# Editing a nanobody against a CYTH domain

The binder covers a patch of strands and neighboring loops on a CYTH domain-containing protein from Actinosynnema sp. ALI-1.44. All structures and binding effects here come from computation, not measurement.

Target: MGAPVRDKRPTRTVGVEYEYKWCVDTIDAAKDPHGFLSATVFDRHLGDVSDVVTVVQSTMYLDDERLALADAGHSLGCVVNTGALSSIAWIRLKQTILWTGRRDCLEIAERVPPEDIGRLVDAREVLPIDYARRTGMVSGRLAPVGVATQTRYKRTAVFTDSPAGMAYSVDVVEFRSPDDPATPLSRYSCLEIETNGSEHHALRQLDRLADDITDWLGTSQETATKGQLATWVTHPDHRS

Starting nanobody: EVQLVESGGGLVQAGGSLRLSCVASGITIGKYQLAWYRQPPGNERDWVATIFKGKINYADSVKGRFTVSRDNAKNTLYLQMNSLEPEDTATYYCWDNHFDIWGQGTLVTVSS

Numbering runs sequentially along each chain, without an antibody scheme. Every edit is to the binder, and each mutant is built on the reference, the best design so far.

## Mutant 1

Q: Binder T50 grazes target P163 and G165, F99 packs against target V53, V55 and L85, and D100 forms a salt bridge with target R92. Does T50A/F99R/D100Q improve predicted binding?

A: No, it is a large step backward, with no reliable pose. Placing a charge in a hydrophobic patch and removing a salt bridge are both plausible causes.

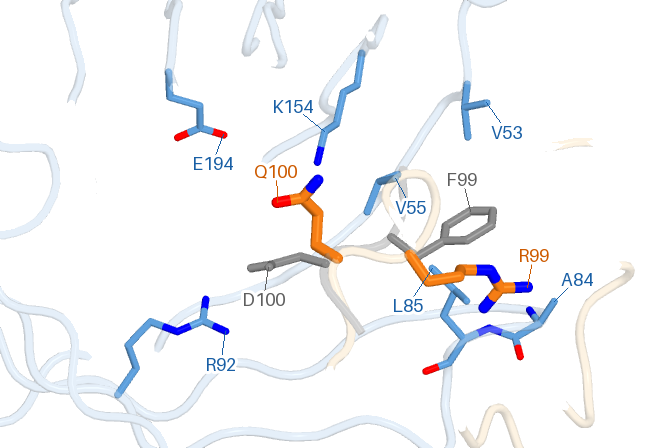
F99R and D100Q overlaid on the reference pose near target V53, L85 and R92, with old side chains gray, new ones orange and target residues blue. These views use one predicted model apiece and draw its polar contacts as dashes; the text follows the consensus of the predictions, so the two can differ.

## Mutant 2

Q: Binder Q33 contacts target T156 and A157, F52 lies against the target's D48–S50 loop, and D100 pairs with target R92. True or false: Q33K/F52L/D100Y barely changes predicted binding.

A: False; it deteriorates sharply, and no dependable pose emerges. The acid at 100 is gone again, but the other edits could contribute.

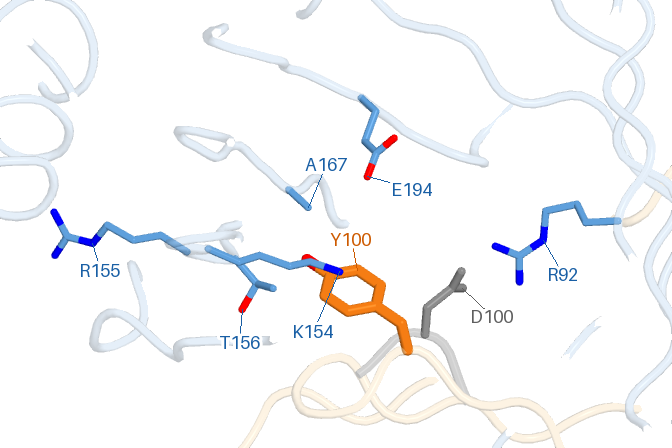
D100Y overlaid on the reference pose near target R92 and K154.

## Mutant 3

Q: Binder Y58 brushes target P163, while D100 pairs with target R92. Before ordering Y58T/D100L, should we expect it to hurt binding?

A: Yes, predicted binding suffers badly, and the pose is uncertain. Every mutant lacking D100 has fared poorly, suggesting its charge matters, though it is never edited alone.

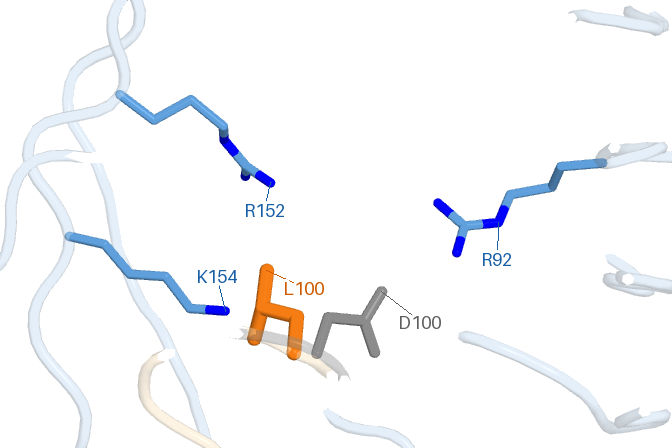
D100L overlaid on the reference pose near target R92, R152 and K154.

## Mutant 4

Q: Binder F52, in CDR2, rests on target D48, V49 and S50. Should F52L go into affinity maturation?

A: It is optional; predicted binding is about the same. Leucine covers the same residues, so an aromatic ring seems unnecessary.

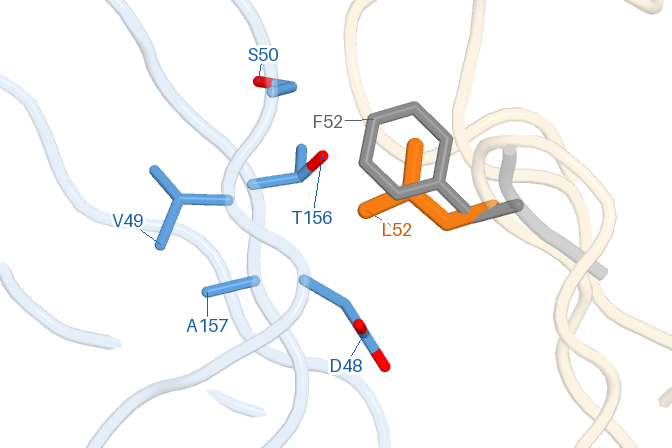
F52L beside target D48, V49 and S50.

## Mutant 5

Q: Binder K31, in CDR1, has no lasting target contact. Is K31S worth pursuing?

A: Not for binding, which is predicted to stay level. Serine also makes no steady contact, probably explaining the indifference.

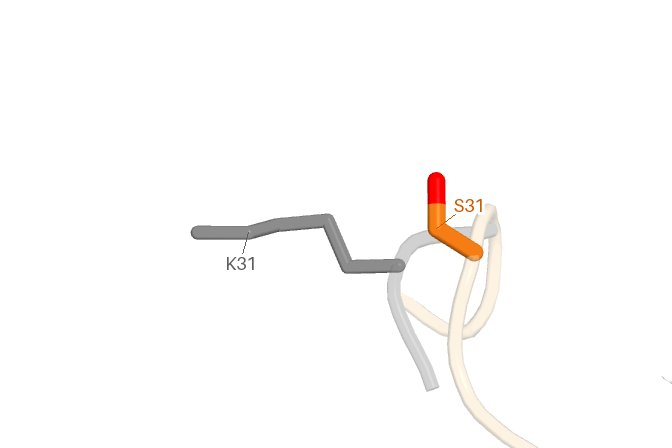
K31S, with no target residue close enough to draw.

## Mutant 6

Q: Binder F99, in CDR3, sits against target V53, V55 and L85. Is F99V an improvement on the reference?

A: No, predicted binding is far worse, with no trustworthy pose. Valine is hydrophobic but probably too small to span this patch.

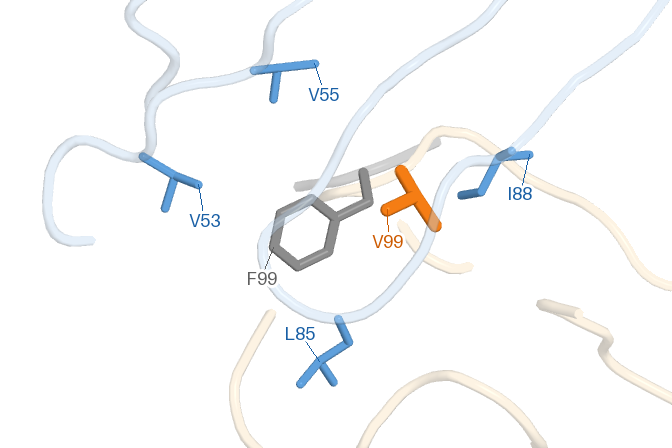
F99V near target V53, V55, L85 and I88.

## Mutant 7

Q: Binder H98, in CDR3, hydrogen-bonds to target S50, T156 and, through its backbone, K154, and also packs against V53. True or false: H98N leaves predicted binding nearly unchanged.

A: False; it improves, and H98N becomes the reference. Asparagine keeps the S50 and T156 bonds, while binder Y32 gains packing on target V53. The smaller amide may fit this polar spot more easily.

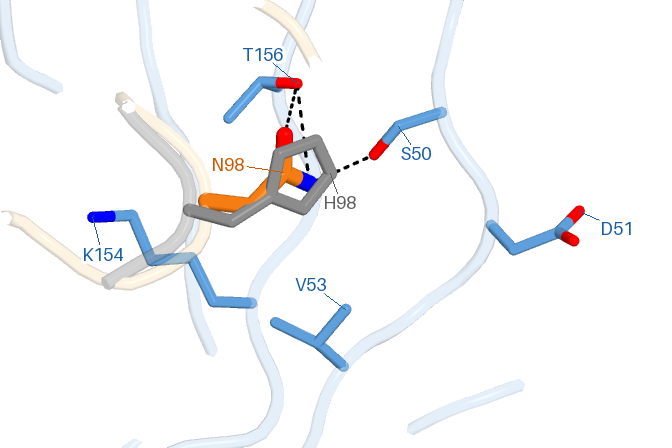
H98N among target S50, V53, K154 and T156.

## Mutant 8

Q: Binder T28, in CDR1, makes no steady target contact. Would ordering T28D mean losing predicted affinity?

A: No, it is essentially neutral. The new charge apparently finds no partner.

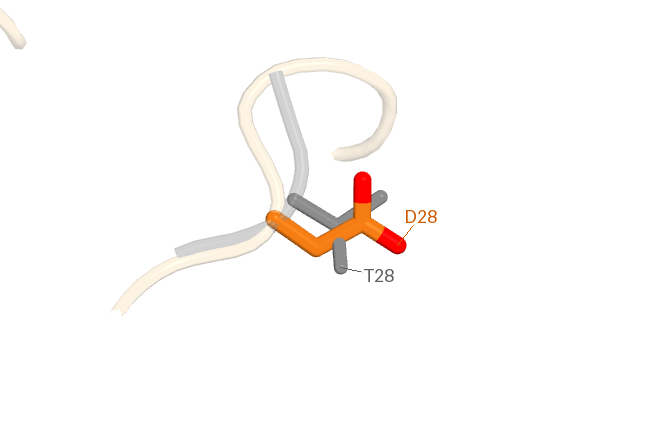
T28D, with no target residue within drawing range.

## Mutant 9

Q: In CDR2, binder F52 covers target D48–S50 and N57 touches target P163. Does F52N/N57H belong in affinity maturation?

A: It is optional; predicted binding seems unaffected. Both new residues hydrogen-bond to target D48, and H57 adds packing on target V158. Lost packing on target V49 and S50 may offset those gains.

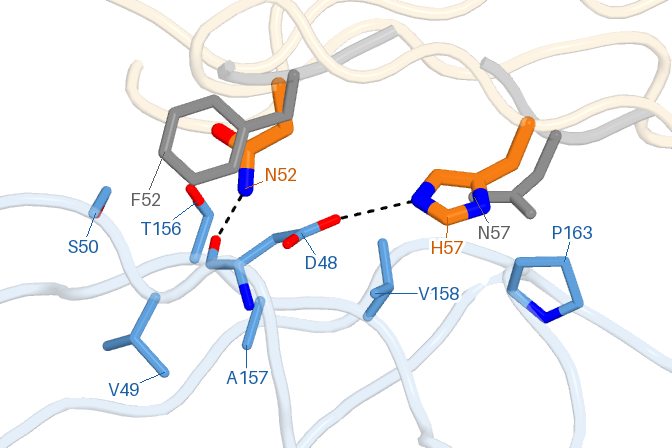
F52N and N57H near target D48, V158 and P163.

## Mutant 10

Q: In the current reference, binder F99 packs against target V53 and L85. Is F99M worth pursuing?

A: No, it is predicted to bind far worse. Methionine leaves both partners and only grazes target N81. Together with valine's result, this suggests the patch needs a broad, rigid ring.

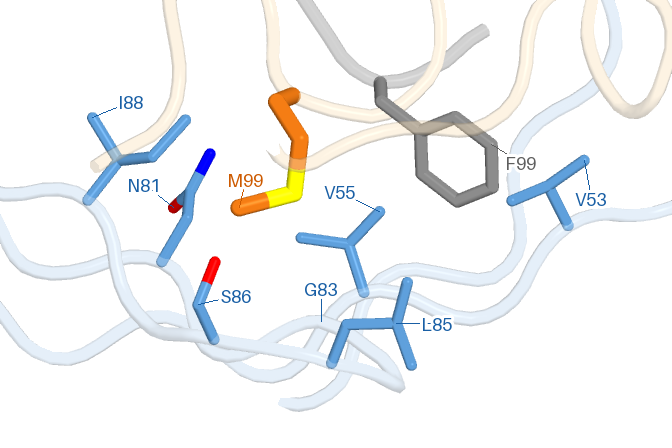
F99M near target V53, N81 and L85.

## Mutant 11

Q: Binder T50, in CDR2, lightly touches target P163 and G165. Does T50S improve on the reference?

A: No, it is a step backward in predicted binding. Serine holds no steady contact. Threonine's methyl may support the local shape, but such faint contacts do not fully explain the loss.

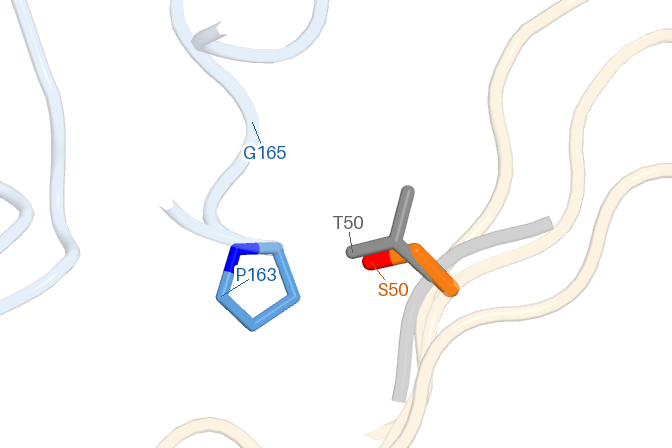
T50S near target P163 and G165.

## Mutant 12

Q: Binder A59 grazes target E199, N97 contacts target K154, T156 and M166, and F99 rests on target V53 and L85. True or false: A59I/N97D/F99Q has little predicted effect.

A: False; modelled binding drops steeply, without a reliable pose. Losing F99 could suffice, given the earlier single edits, so the other two cannot be judged.

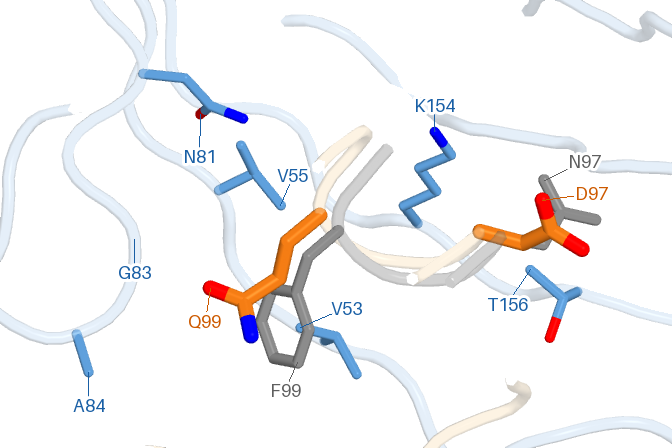
N97D and F99Q near target V53, V55, K154 and T156.

## Mutant 13

Q: Binder Y32 packs on target V53, N97 contacts target K154, T156 and M166, and I101 packs on target I88. Before we order Y32L/N97G/I101M, does it harm predicted binding?

A: Yes, severely. L32 has no steady contact, G97 keeps only the backbone bond to target K154, and M101 merely brushes target I88 and R111. Packing thins at every edited site, so none can be singled out.

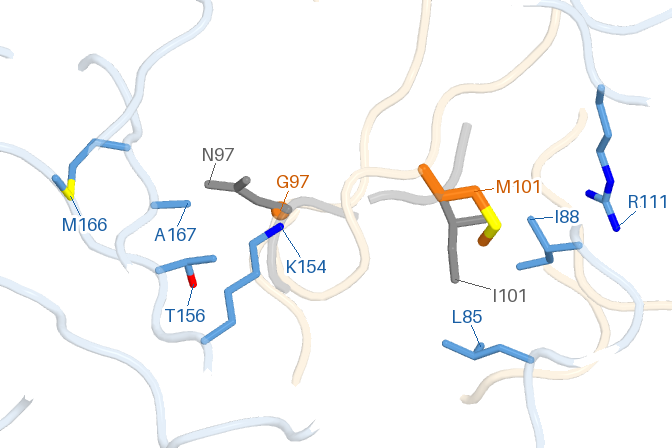
N97G and I101M near target I88, R111, K154 and T156.

## Mutant 14

Q: Binder F52 lies along target D48–S50, and N57 meets target P163. Should F52L/N57Y enter affinity maturation?

A: Yes; it boosts predicted binding and becomes the reference, retaining H98N. L52 adds packing on target A157, while Y57 hydrogen-bonds to target D48 and covers V158 and P163. F52L was neutral earlier, which points toward tyrosine or the pairing. H57 made similar contacts without a gain, but alongside N52.

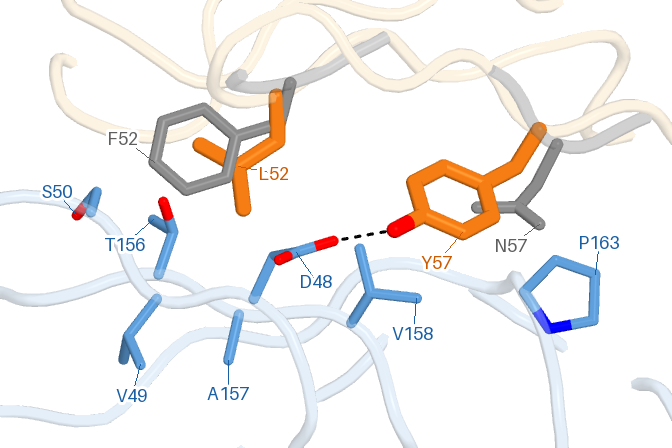
F52L and N57Y near target D48, A157, V158 and P163.

## Mutant 15

Q: Binder I101, in CDR3, packs against target I88. Is I101E worth taking further?

A: No, it is predicted to bind worse. Glutamate forms a salt bridge with target R111, but the I88 packing disappears, as do binder V2's contacts with target S87, I88 and R111. The charge pair apparently cannot repay those losses.

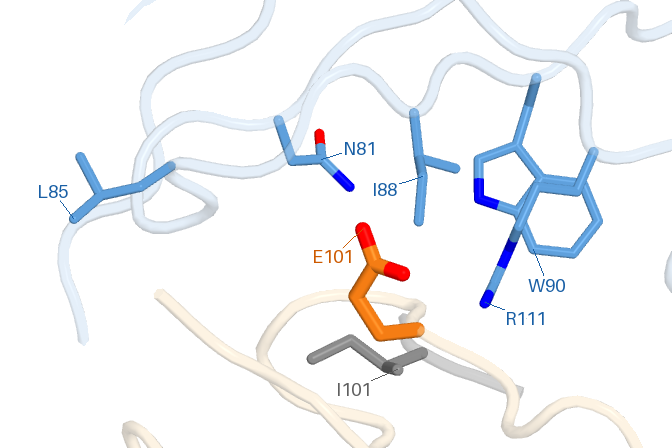
I101E near target I88, W90 and R111.

## Mutant 16

Q: Binder T28 has no steady contact, Y32 packs on target V53, and N97 contacts target K154, T156 and M166. Is T28D/Y32N/N97R a predicted improvement?

A: Yes, and it becomes the reference. R97 keeps the K154 backbone bond, packs along target T156, G165 and M166, and hydrogen-bonds to target N196. D28 remains out of contact, and N32 only grazes target V53. Arginine's reach is a plausible explanation, though no mutant isolates it.

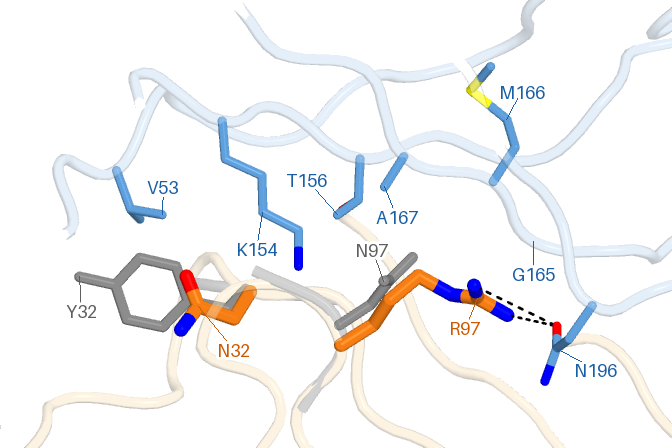
Y32N and N97R near target V53, T156, M166 and N196.

## Mutant 17

Q: Binder L52 packs against target V49, S50 and A157. True or false: L52I changes predicted binding very little.

A: True, so the reference keeps leucine. Isoleucine covers the same residues plus target D48, suggesting this site tolerates different hydrophobic shapes.

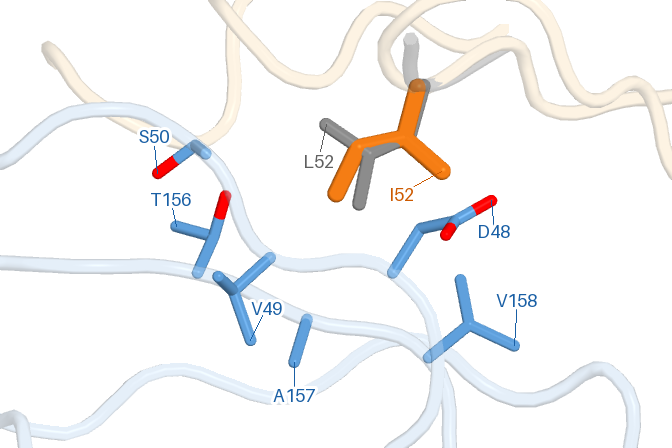
L52I beside target D48, V49, S50 and A157.

## The overall best

Mutant 16, carrying T28D/Y32N/F52L/N57Y/N97R/H98N, is predicted to bind far better than the starting nanobody, with a confidently modelled interface.

Final nanobody: EVQLVESGGGLVQAGGSLRLSCVASGIDIGKNQLAWYRQPPGNERDWVATILKGKIYYADSVKGRFTVSRDNAKNTLYLQMNSLEPEDTATYYCWDRNFDIWGQGTLVTVSS

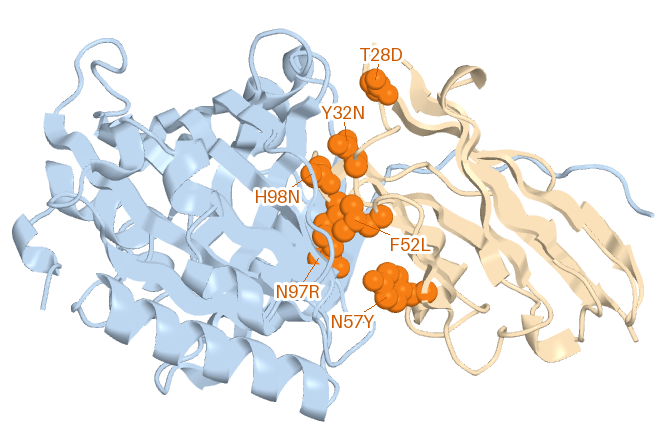
The final complex, with the target pale blue, the binder pale orange and side chains that differ from the start as orange spheres.

## What this target wants

The predictions favor an interface centered on binder CDR3: phenylalanine at 99 against target V53 and L85, a compact amide at 98 bonding to target S50 and T156, and isoleucine at 101 on target I88. Arginine at 97, reaching target N196, belongs to the best combination. Aspartate at 100 is prudent to keep, although its starting salt bridge is not among the final contacts.

In binder CDR2, they favor threonine at 50 and leucine or isoleucine at 52, paired with tyrosine at 57 over target V158 and P163. Binder positions 28 and 31 appear tolerant.

By these predictions, avoid replacing the binder's F99 ring, trimming T50, thinning several packing contacts at once, or trading the hydrophobic contact at 101 for a salt bridge.